# Shaping a nanobody against a MarR-family regulator

The target is a MarR-family transcriptional regulator from Fulvivirgaceae, or possibly one domain of it. Its modelled binding site is mostly helical, with loops at the edges, and mixes hydrophobic and charged side chains.

Target sequence: MLYSIRDVYRIKNIDIEPNWHFVFLILKDHKTRTMSEMAEAFQLSQPAVVKIINKMKKRGYIDIVQDGHDNRKRQLRLSKKAVDLLPMFETIWSAGQLSIRQMLQDNEQFLAELESLEQQLQHKSFNERILTNLKCQEK

The binder is a nanobody that starts without a reliable predicted pose.

Starting sequence: QVQLQESGGGLVQAGGSLRLSCAASGSILEIYDVGWYRQAPGKQRELVAVIAIVGTRYADSVKGRFTISRDNAKNTVYLQMDSLRPEDTAVYYCNALRLGLFVRYYWGQGTQVTVSS

Structure prediction before any mutation:
């Protein structure tokens, strides 16, 4: 993929991953969220969100606000580094979303196919489909 | 699953105003690029306005008359339509688009706007 968002990050010397932008957006403007709130908003499992947050914390983008005795109730917020860089990241993300809308503007069939694929993945994940088919091949 | 519900359509005289609402459930619209589209009878659906992460964008036919805005506390995006013309008559749809591991997009069911001369 010659023009993926990861390539834009590499060209611009930006050390974030393509799937981190939701975290920046949900926490901007001094917001805080728990892991479970983020998992719900992103429609991801909590372990998947934890992996993303741990990487972002290691890169200096996330601070943890202590919230009593329960780690699941800990509040996450953007670090100063994240807040300072956010305007540049937002410019890139907005260009990416505009690019997708331009590609989709004349292609209703493509939109329908994307929606169908997402529905199929929500119903049964790709990994589950592979495992099912492996079992059928063994019989 | 994100569900979008448009409201605020109706019949209005030319020169009048309407405000459409797109309210979401199942996710936070704040992390979405939200667009308003319209489809007149016998025509293709066309993009009218977009509120992105940064900035807004309008079709040339509605610039200066329509304003898109967002209220994150109400999880709602608005389209303020002023100086309405009969050619603005259409079903108006909102659409939410999000980048990520997978592209996610959702459509509302639409709301009718009719502008009488």
């Amino acid at each position: 993929m010659l023009y993926s968002i990861r390539d834009v990050y590499r060209i611009k010397n930006i050390d974030i991953e393509p799937n981190w932008h939701f975290v920046f957006l949900i926490l901007k403007d001094h917001k805080t969220r728990t892991m479970s709130e983020m998992a719900e908003a992103f429609q991801l499992s909590q372990p998947a969100v934890v992996k993303i947050i741990n990487k972002m914390k290691k890169r200096g983008y996330i601070d943890i606000v202590q919230d009593g005795h329960d780690n699941r109730k800990r509040q996450l917020r953007l670090s100063k580094k994240a807040v300072d860089l956010l305007p540049m990241f937002e410019t890139i993300w907005s260009a990416g979303q505009l690019s997708i809308r331009q590609m989709l503007q004349d292609n209703e069939q493509f939109l329908a196919e994307l929606e169908s694929l997402e529905q199929q993945l929500q119903h049964k994940s790709f990994n589950e489909r592979i495992l099912t088919n492996l079992k059928c091949q063994e019989k | 699953q994100v569900q979008l519900q448009e409201s605020g359509g109706g019949l209005v005289q030319a020169g009048g105003s309407l405000r459409l609402s797109c309210a979401a459930s199942g996710s936070i619209l704040e992390i979405y690029d939200v667009g308003w589209y319209r489809q007149a009878p016998g025509k293709q659906r066309e993009l009218v306005a977009v509120i992105a992460i940064v900035g807004t964008r309008y079709a040339d036919s509605v610039k200066g008359r329509f304003t898109i805005s967002r209220d994150n506390a109400k999880n709602t995006v608005y389209l303020q339509m002023d100086s309405l013309r009969p050619e603005d008559t259409a079903v108006y749809y909102c659409n939410a688009l999000r980048l990520g591991l997978f592209v996610r997009y959702y459509w509302g069911q639409g709301t009718q706007v009719t502008v009488s001369s």

Every structure and outcome here comes from computation, with no laboratory measurement behind it. Each design mutates the best design so far and is compared with it. Nanobody numbering is sequential along the chain.

## Gly55Met

Does Gly55Met enhance predicted affinity over the starting design?

Prediction: Yes, enhanced. The nanobody now finds a pose, with this CDR2 methionine lying against target Thr91, Ser94, Ala95 and Leu98. Its flexible, nonpolar side chain probably covers helix surface that glycine cannot. Met55 is carried forward.

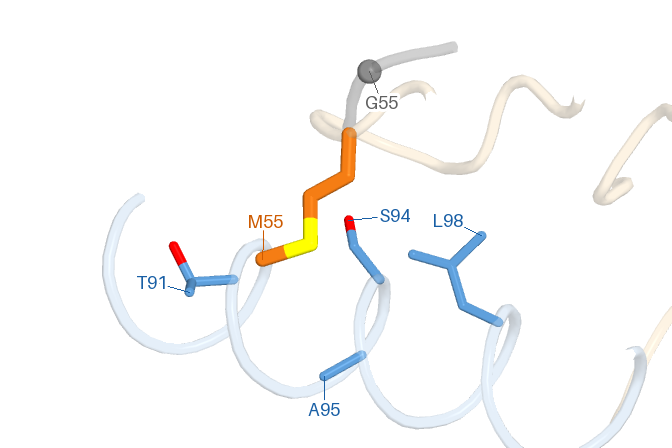
Gly55Met beside target Thr91, Ser94, Ala95 and Leu98, with the old side chain gray, the new one orange and target residues blue. These views use one predicted model apiece and draw its polar contacts as dashes; the text goes by what most predictions agree on, which may be fewer bonds.

## Gly35Arg

Does Gly35Arg sacrifice predicted binding strength?

Prediction: Yes, a great deal. Gly35 in CDR1 only grazes target Arg101. An arginine brings bulk and a like charge to that spot, which may be why no dependable pose remains.

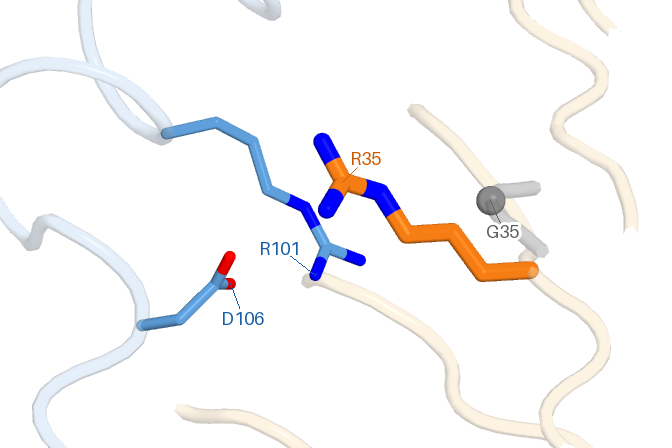
Gly35Arg with target Arg101 and Asp106.

## Val50Gln/Ala52Lys

Does Val50Gln/Ala52Lys weaken or strengthen modelled binding?

Prediction: It weakens it sharply. In CDR2, Val50 touches target Leu98 and Arg101, while Ala52 touches Ser94, Gln97 and Leu98. The pose becomes uncertain. Longer, polar side chains may fit poorly here, though neither mutation can be blamed individually.

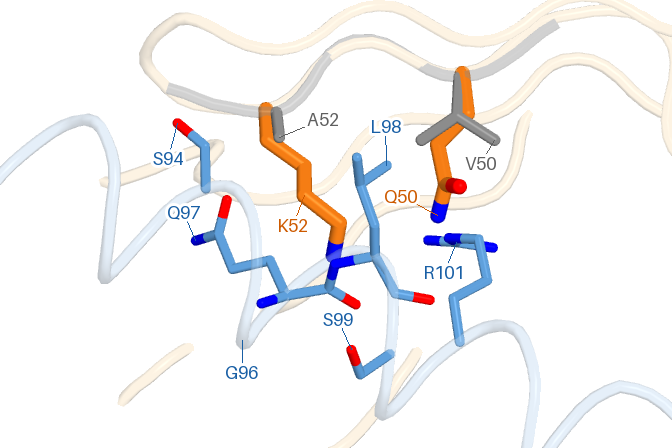
Val50Gln/Ala52Lys laid onto the earlier pose, near target Ser94, Gln97, Leu98 and Arg101.

## Asp33Tyr

Is Asp33Tyr an improvement in predicted binding?

Prediction: No, a regression. Asp33 in CDR1 contacts target Gln97 and holds Arg101 through a salt bridge and a backbone hydrogen bond. Tyrosine is bulkier and cannot make that bridge, and the model no longer places the nanobody reliably.

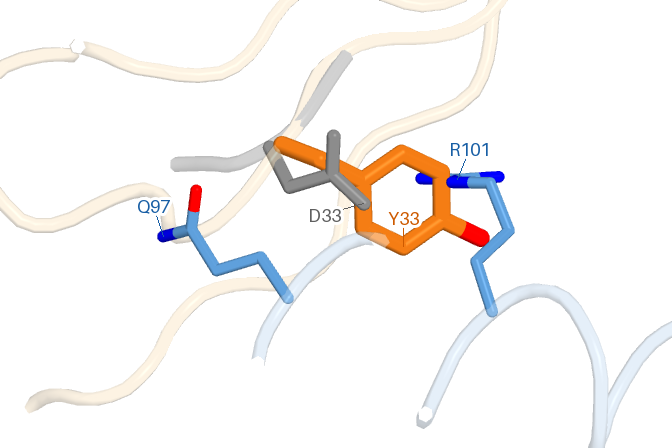
Asp33Tyr laid onto the earlier pose, with target Gln97 and Arg101.

## Asp33Glu

Is the Asp33Glu variant expected to be a stronger binder or a weaker one?

Prediction: A much weaker one. Glutamate keeps the negative charge and adds just one carbon, yet the pose is lost again. The pairing with target Arg101 apparently depends on aspartate's short reach as well.

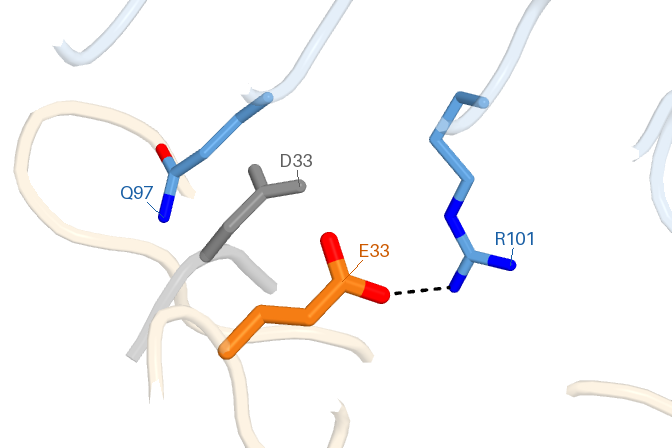
Asp33Glu with target Gln97 and Arg101.

## Gly35Glu

Does Gly35Glu enhance predicted affinity?

Prediction: No, it is greatly diminished. An acid might seem a natural partner for nearby target Arg101, but no convincing pose emerges. With both charges faring badly at binder position 35, lack of room is the likelier explanation.

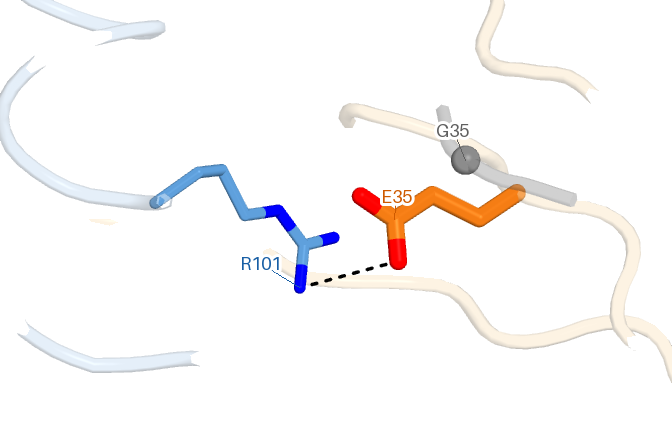
Gly35Glu with target Arg101.

## Glu30Asp

Does Glu30Asp sacrifice modelled binding strength?

Prediction: No, strength is about preserved. Glu30 in CDR1 sits near the like charge of target Asp29, while the shorter aspartate just brushes Leu25. Elsewhere, binder Ile53 loses two backbone hydrogen bonds and Ala52 gains one. With no clear advantage, Glu30 stays.

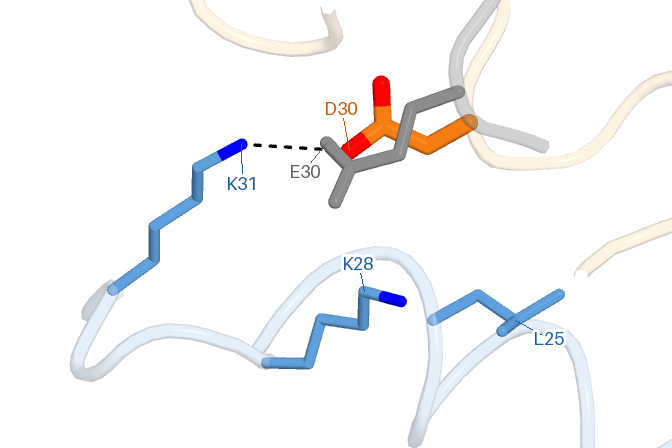
Glu30Asp with target Leu25, Lys28 and Lys31.

## Leu97Arg

Does Leu97Arg weaken or strengthen predicted binding?

Prediction: It weakens it severely. Leu97 in CDR3 rests against target Ile100 and Arg101. Arginine would push a positive charge against a hydrophobic residue and another arginine, a plausible reason the pose dissolves.

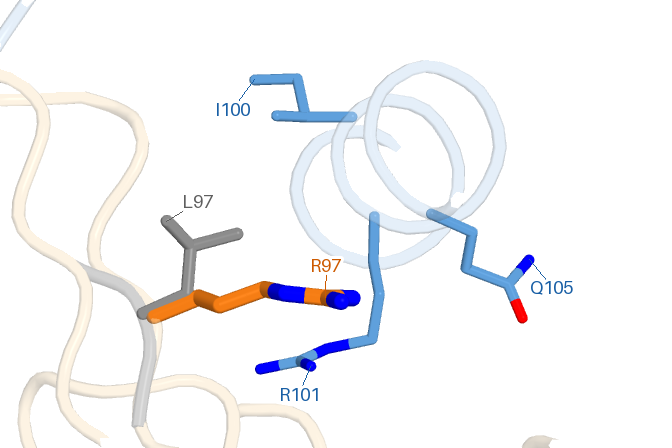
Leu97Arg laid onto the earlier pose, with target Ile100, Arg101 and Gln105.

## Leu101Trp

Does Leu101Trp improve predicted binding?

Prediction: Yes, an improvement. At this CDR3 position, leucine reaches only target Asn19. Tryptophan also meets Phe22, Phe42, Leu44 and Ile52, a hydrophobic cluster suited to its broad ring. That probably outweighs some backbone hydrogen bonds lost elsewhere, and Trp101 is kept.

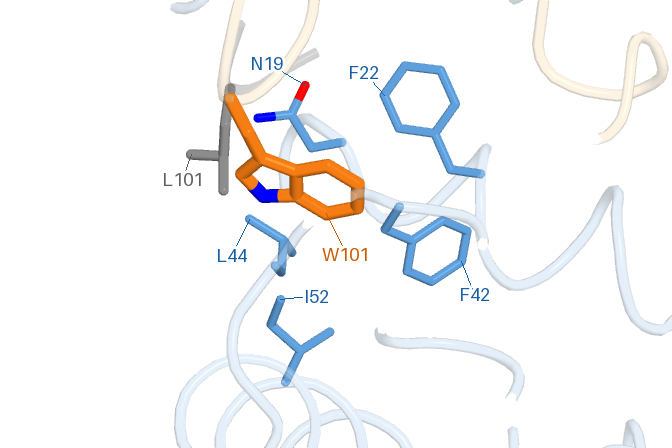
Leu101Trp among target Asn19, Phe22, Phe42, Leu44 and Ile52.

## Phe102Val

Does Phe102Val make a stronger or a weaker binder in the model?

Prediction: Neither; it binds about equivalently. Phe102 in CDR3 leans on target Leu44, whereas valine only skims Phe42, Gln43 and Glu118. Binder Arg98 gains hydrogen bonds to target Ala41 and Gln43, perhaps compensating. Phe102 stays.

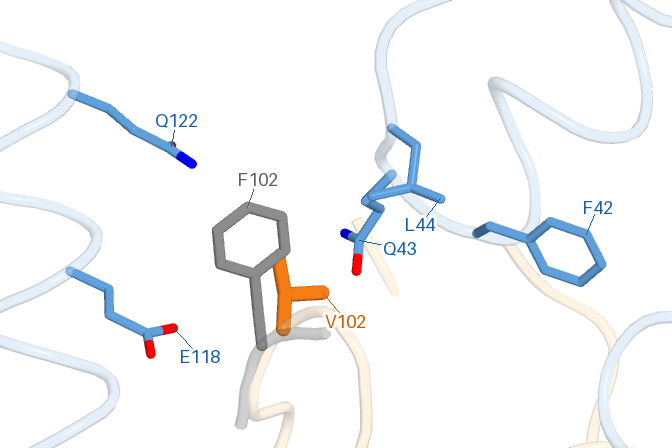
Phe102Val near target Phe42, Gln43, Leu44 and Glu118.

## Met55Phe

Does Met55Phe enhance predicted affinity?

Prediction: No, it falls steeply. Methionine's contacts with target Thr91, Ser94, Ala95 and Leu98 give way to an uncertain pose. Phenylalanine is also hydrophobic, so the trouble is probably its wide, rigid ring.

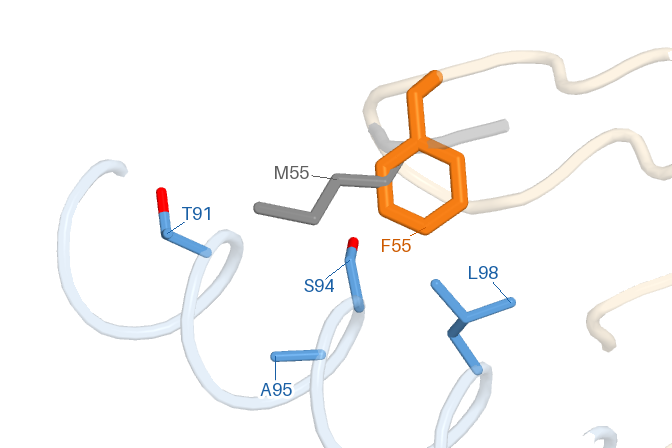
Met55Phe with target Thr91, Ser94, Ala95 and Leu98.

## Ile28Leu/Leu99Phe

Does Ile28Leu/Leu99Phe sacrifice predicted binding strength?

Prediction: No, strength improves. Position 28 in CDR1 shifts its light touch from target Arg33 and Ala41 to Ile26 and Arg33. Position 99 in CDR3 meets target Ile100 with either side chain. Binder Ile53 regains its backbone hydrogen bonds to target Ser94 and Gln97, though other contacts are lost. Nothing clearly assigns the gain to either mutation, and both are carried forward.

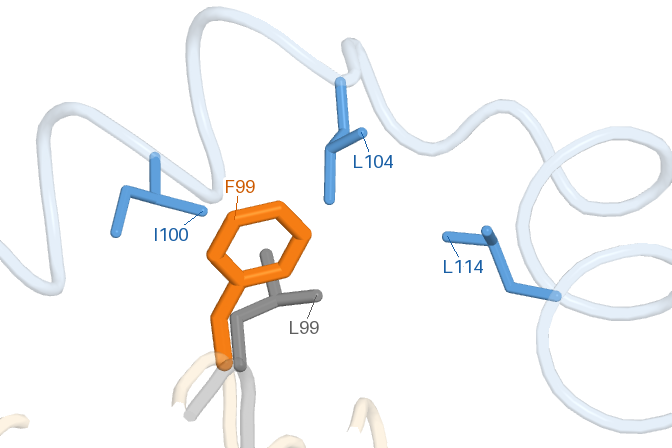
Leu99Phe with target Ile100, Leu104 and Leu114.

## Ile31Leu

Does Ile31Leu weaken or strengthen modelled binding?

Prediction: It strengthens it. Isoleucine at this CDR1 position touches target Phe22 and Phe42, and leucine adds Leu25. Branching farther from the backbone seems to suit this greasy patch. Binder Leu28 also settles against target Ile26. Leu31 joins the best design so far.

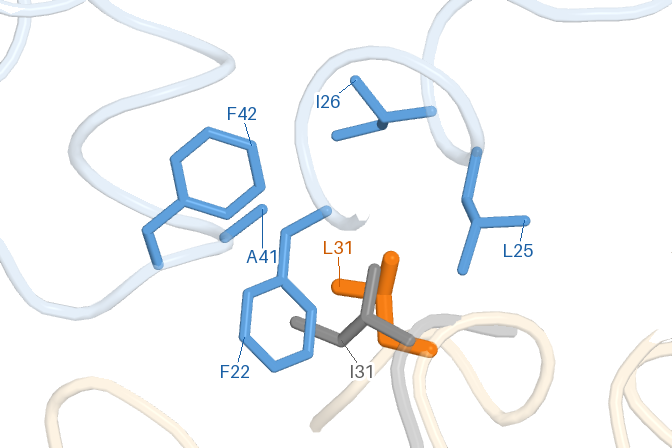
Ile31Leu with target Phe22, Leu25, Ile26 and Phe42.

## Trp101Leu

Is Trp101Leu an improvement in predicted binding?

Prediction: No, a large regression. Leucine now reaches target Asn19, Phe22, Phe42 and Leu44, but misses Ile52. Binder Glu30 also loses a salt bridge to target Arg33. The reversal suggests that tryptophan's size matters for filling the cluster.

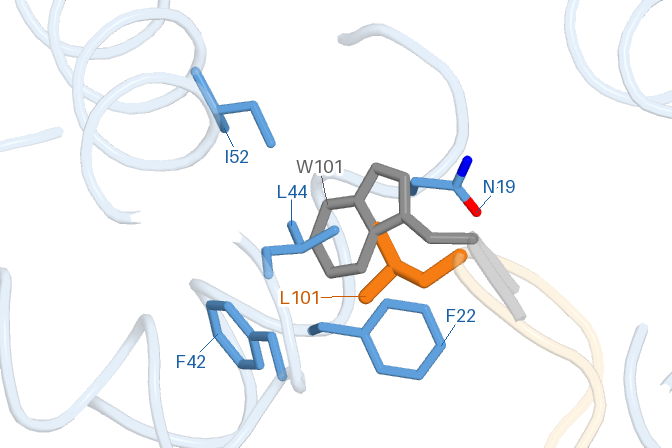
Trp101Leu among target Asn19, Phe22, Phe42, Leu44 and Ile52.

## Leu31Ser/Met55Lys

Is the Leu31Ser/Met55Lys variant expected to bind more strongly or more weakly?

Prediction: Far more weakly. Leu31 covers target Phe22, Leu25 and Phe42, while Met55 covers Thr91, Ser94 and Leu98. A small polar residue and a charged one replace these nonpolar contacts, and no reliable pose survives. Either or both could be responsible.

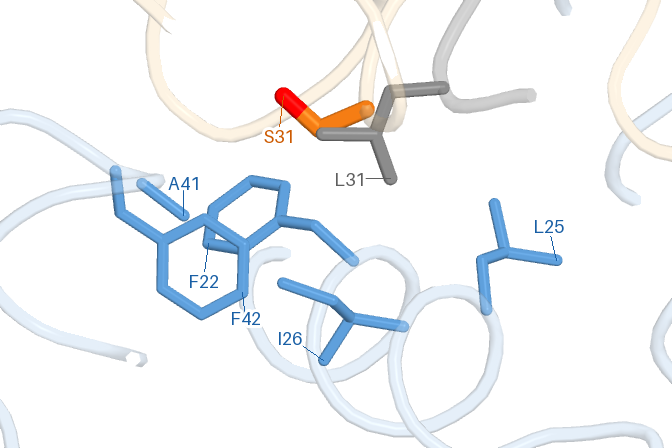
Leu31Ser with target Phe22, Leu25, Ile26 and Phe42.

## Ala96Gly

Does Ala96Gly enhance predicted affinity?

Prediction: No, it is heavily diminished. Ala96 makes only a glancing contact with target Arg101, too little to explain the loss of the pose. Glycine may loosen the base of CDR3.

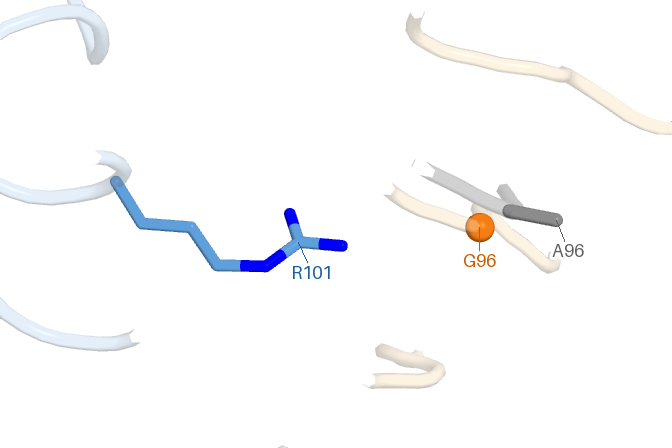
Ala96Gly with target Arg101.

## Val54Tyr

Does Val54Tyr sacrifice modelled binding strength?

Prediction: Yes, strength is sacrificed. Val54 in CDR2 touches target Glu90 and makes a backbone hydrogen bond to Ser94. Tyrosine makes more contacts, including Trp93 and hydrogen bonds to Glu90 and Gln97. But the pose shifts, and binder Asp33 loses its Gln97 contact and its backbone hydrogen bond to target Arg101. The local gain apparently costs more elsewhere.

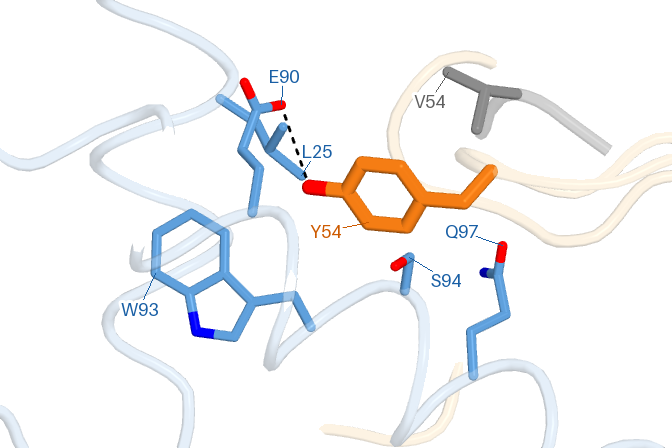
Val54Tyr with the old binder laid onto the new pose, near target Glu90, Trp93, Ser94 and Gln97.

## Met55Tyr

Does Met55Tyr weaken or strengthen predicted binding?

Prediction: It weakens it considerably. Tyrosine leaves methionine's place on target Thr91, Ser94 and Leu98 for Gln97 and Arg101, hydrogen bonding to the latter. Binder Asp33 loses the same contacts as with Val54Tyr. As with phenylalanine, a ring seems to fit poorly here.

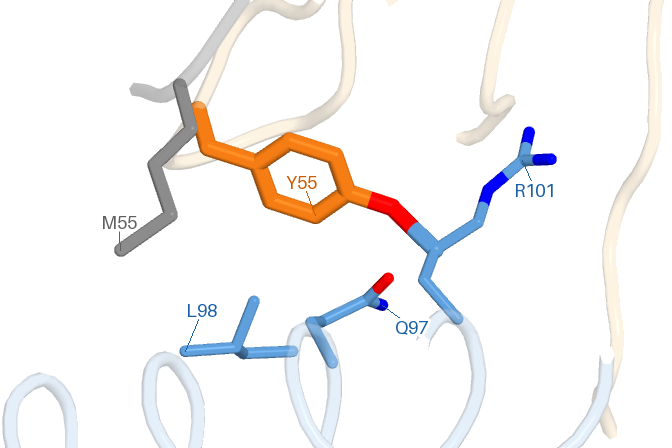
Met55Tyr with the old binder laid onto the new pose, near target Gln97, Leu98 and Arg101.

## The resulting design

The best design overall carries Ile28Leu/Ile31Leu/Gly55Met/Leu99Phe/Leu101Trp. Its predicted binding is far better than the starting design's, with moderate confidence in the interface.

Final sequence: QVQLQESGGGLVQAGGSLRLSCAASGSLLELYDVGWYRQAPGKQRELVAVIAIVMTRYADSVKGRFTISRDNAKNTVYLQMDSLRPEDTAVYYCNALRFGWFVRYYWGQGTQVTVSS

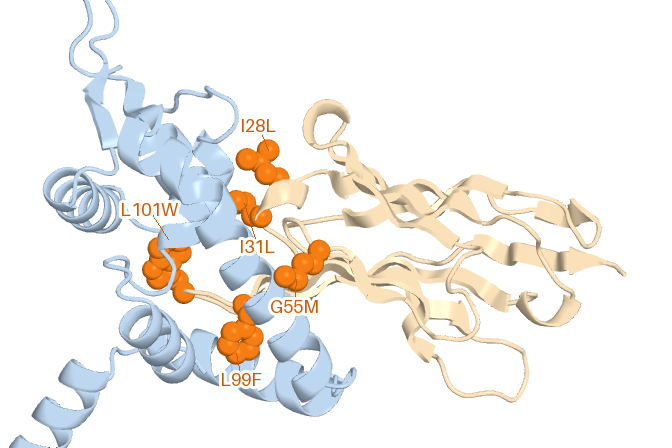
The final complex, with the target pale blue, the binder pale orange and the mutated side chains as orange spheres.

## What this target wants from a binder

The predictions favor well-fitted hydrophobic side chains in two places. The cluster around target Phe22 and Phe42 prefers tryptophan at binder position 101 and leucine at 31. The helix face around target Ser94 and Leu98 prefers flexible methionine at 55, alongside compact Val50, Ala52 and Val54 and the backbone hydrogen bonds of Ile53.

Around target Arg101, the predictions favor aspartate at binder position 33, glycine at 35, alanine at 96 and leucine at 97. Binder Leu28 and Phe99 are favored as a pair, while positions 30 and 102 tolerate the smaller residues tried.

They argue against aromatic rings at binder positions 33, 54 and 55, charged side chains at 35 and 97, and polar replacements across the nonpolar contacts. Even one extra carbon at position 33 is disfavored, and added contacts may not pay if they shift the pose.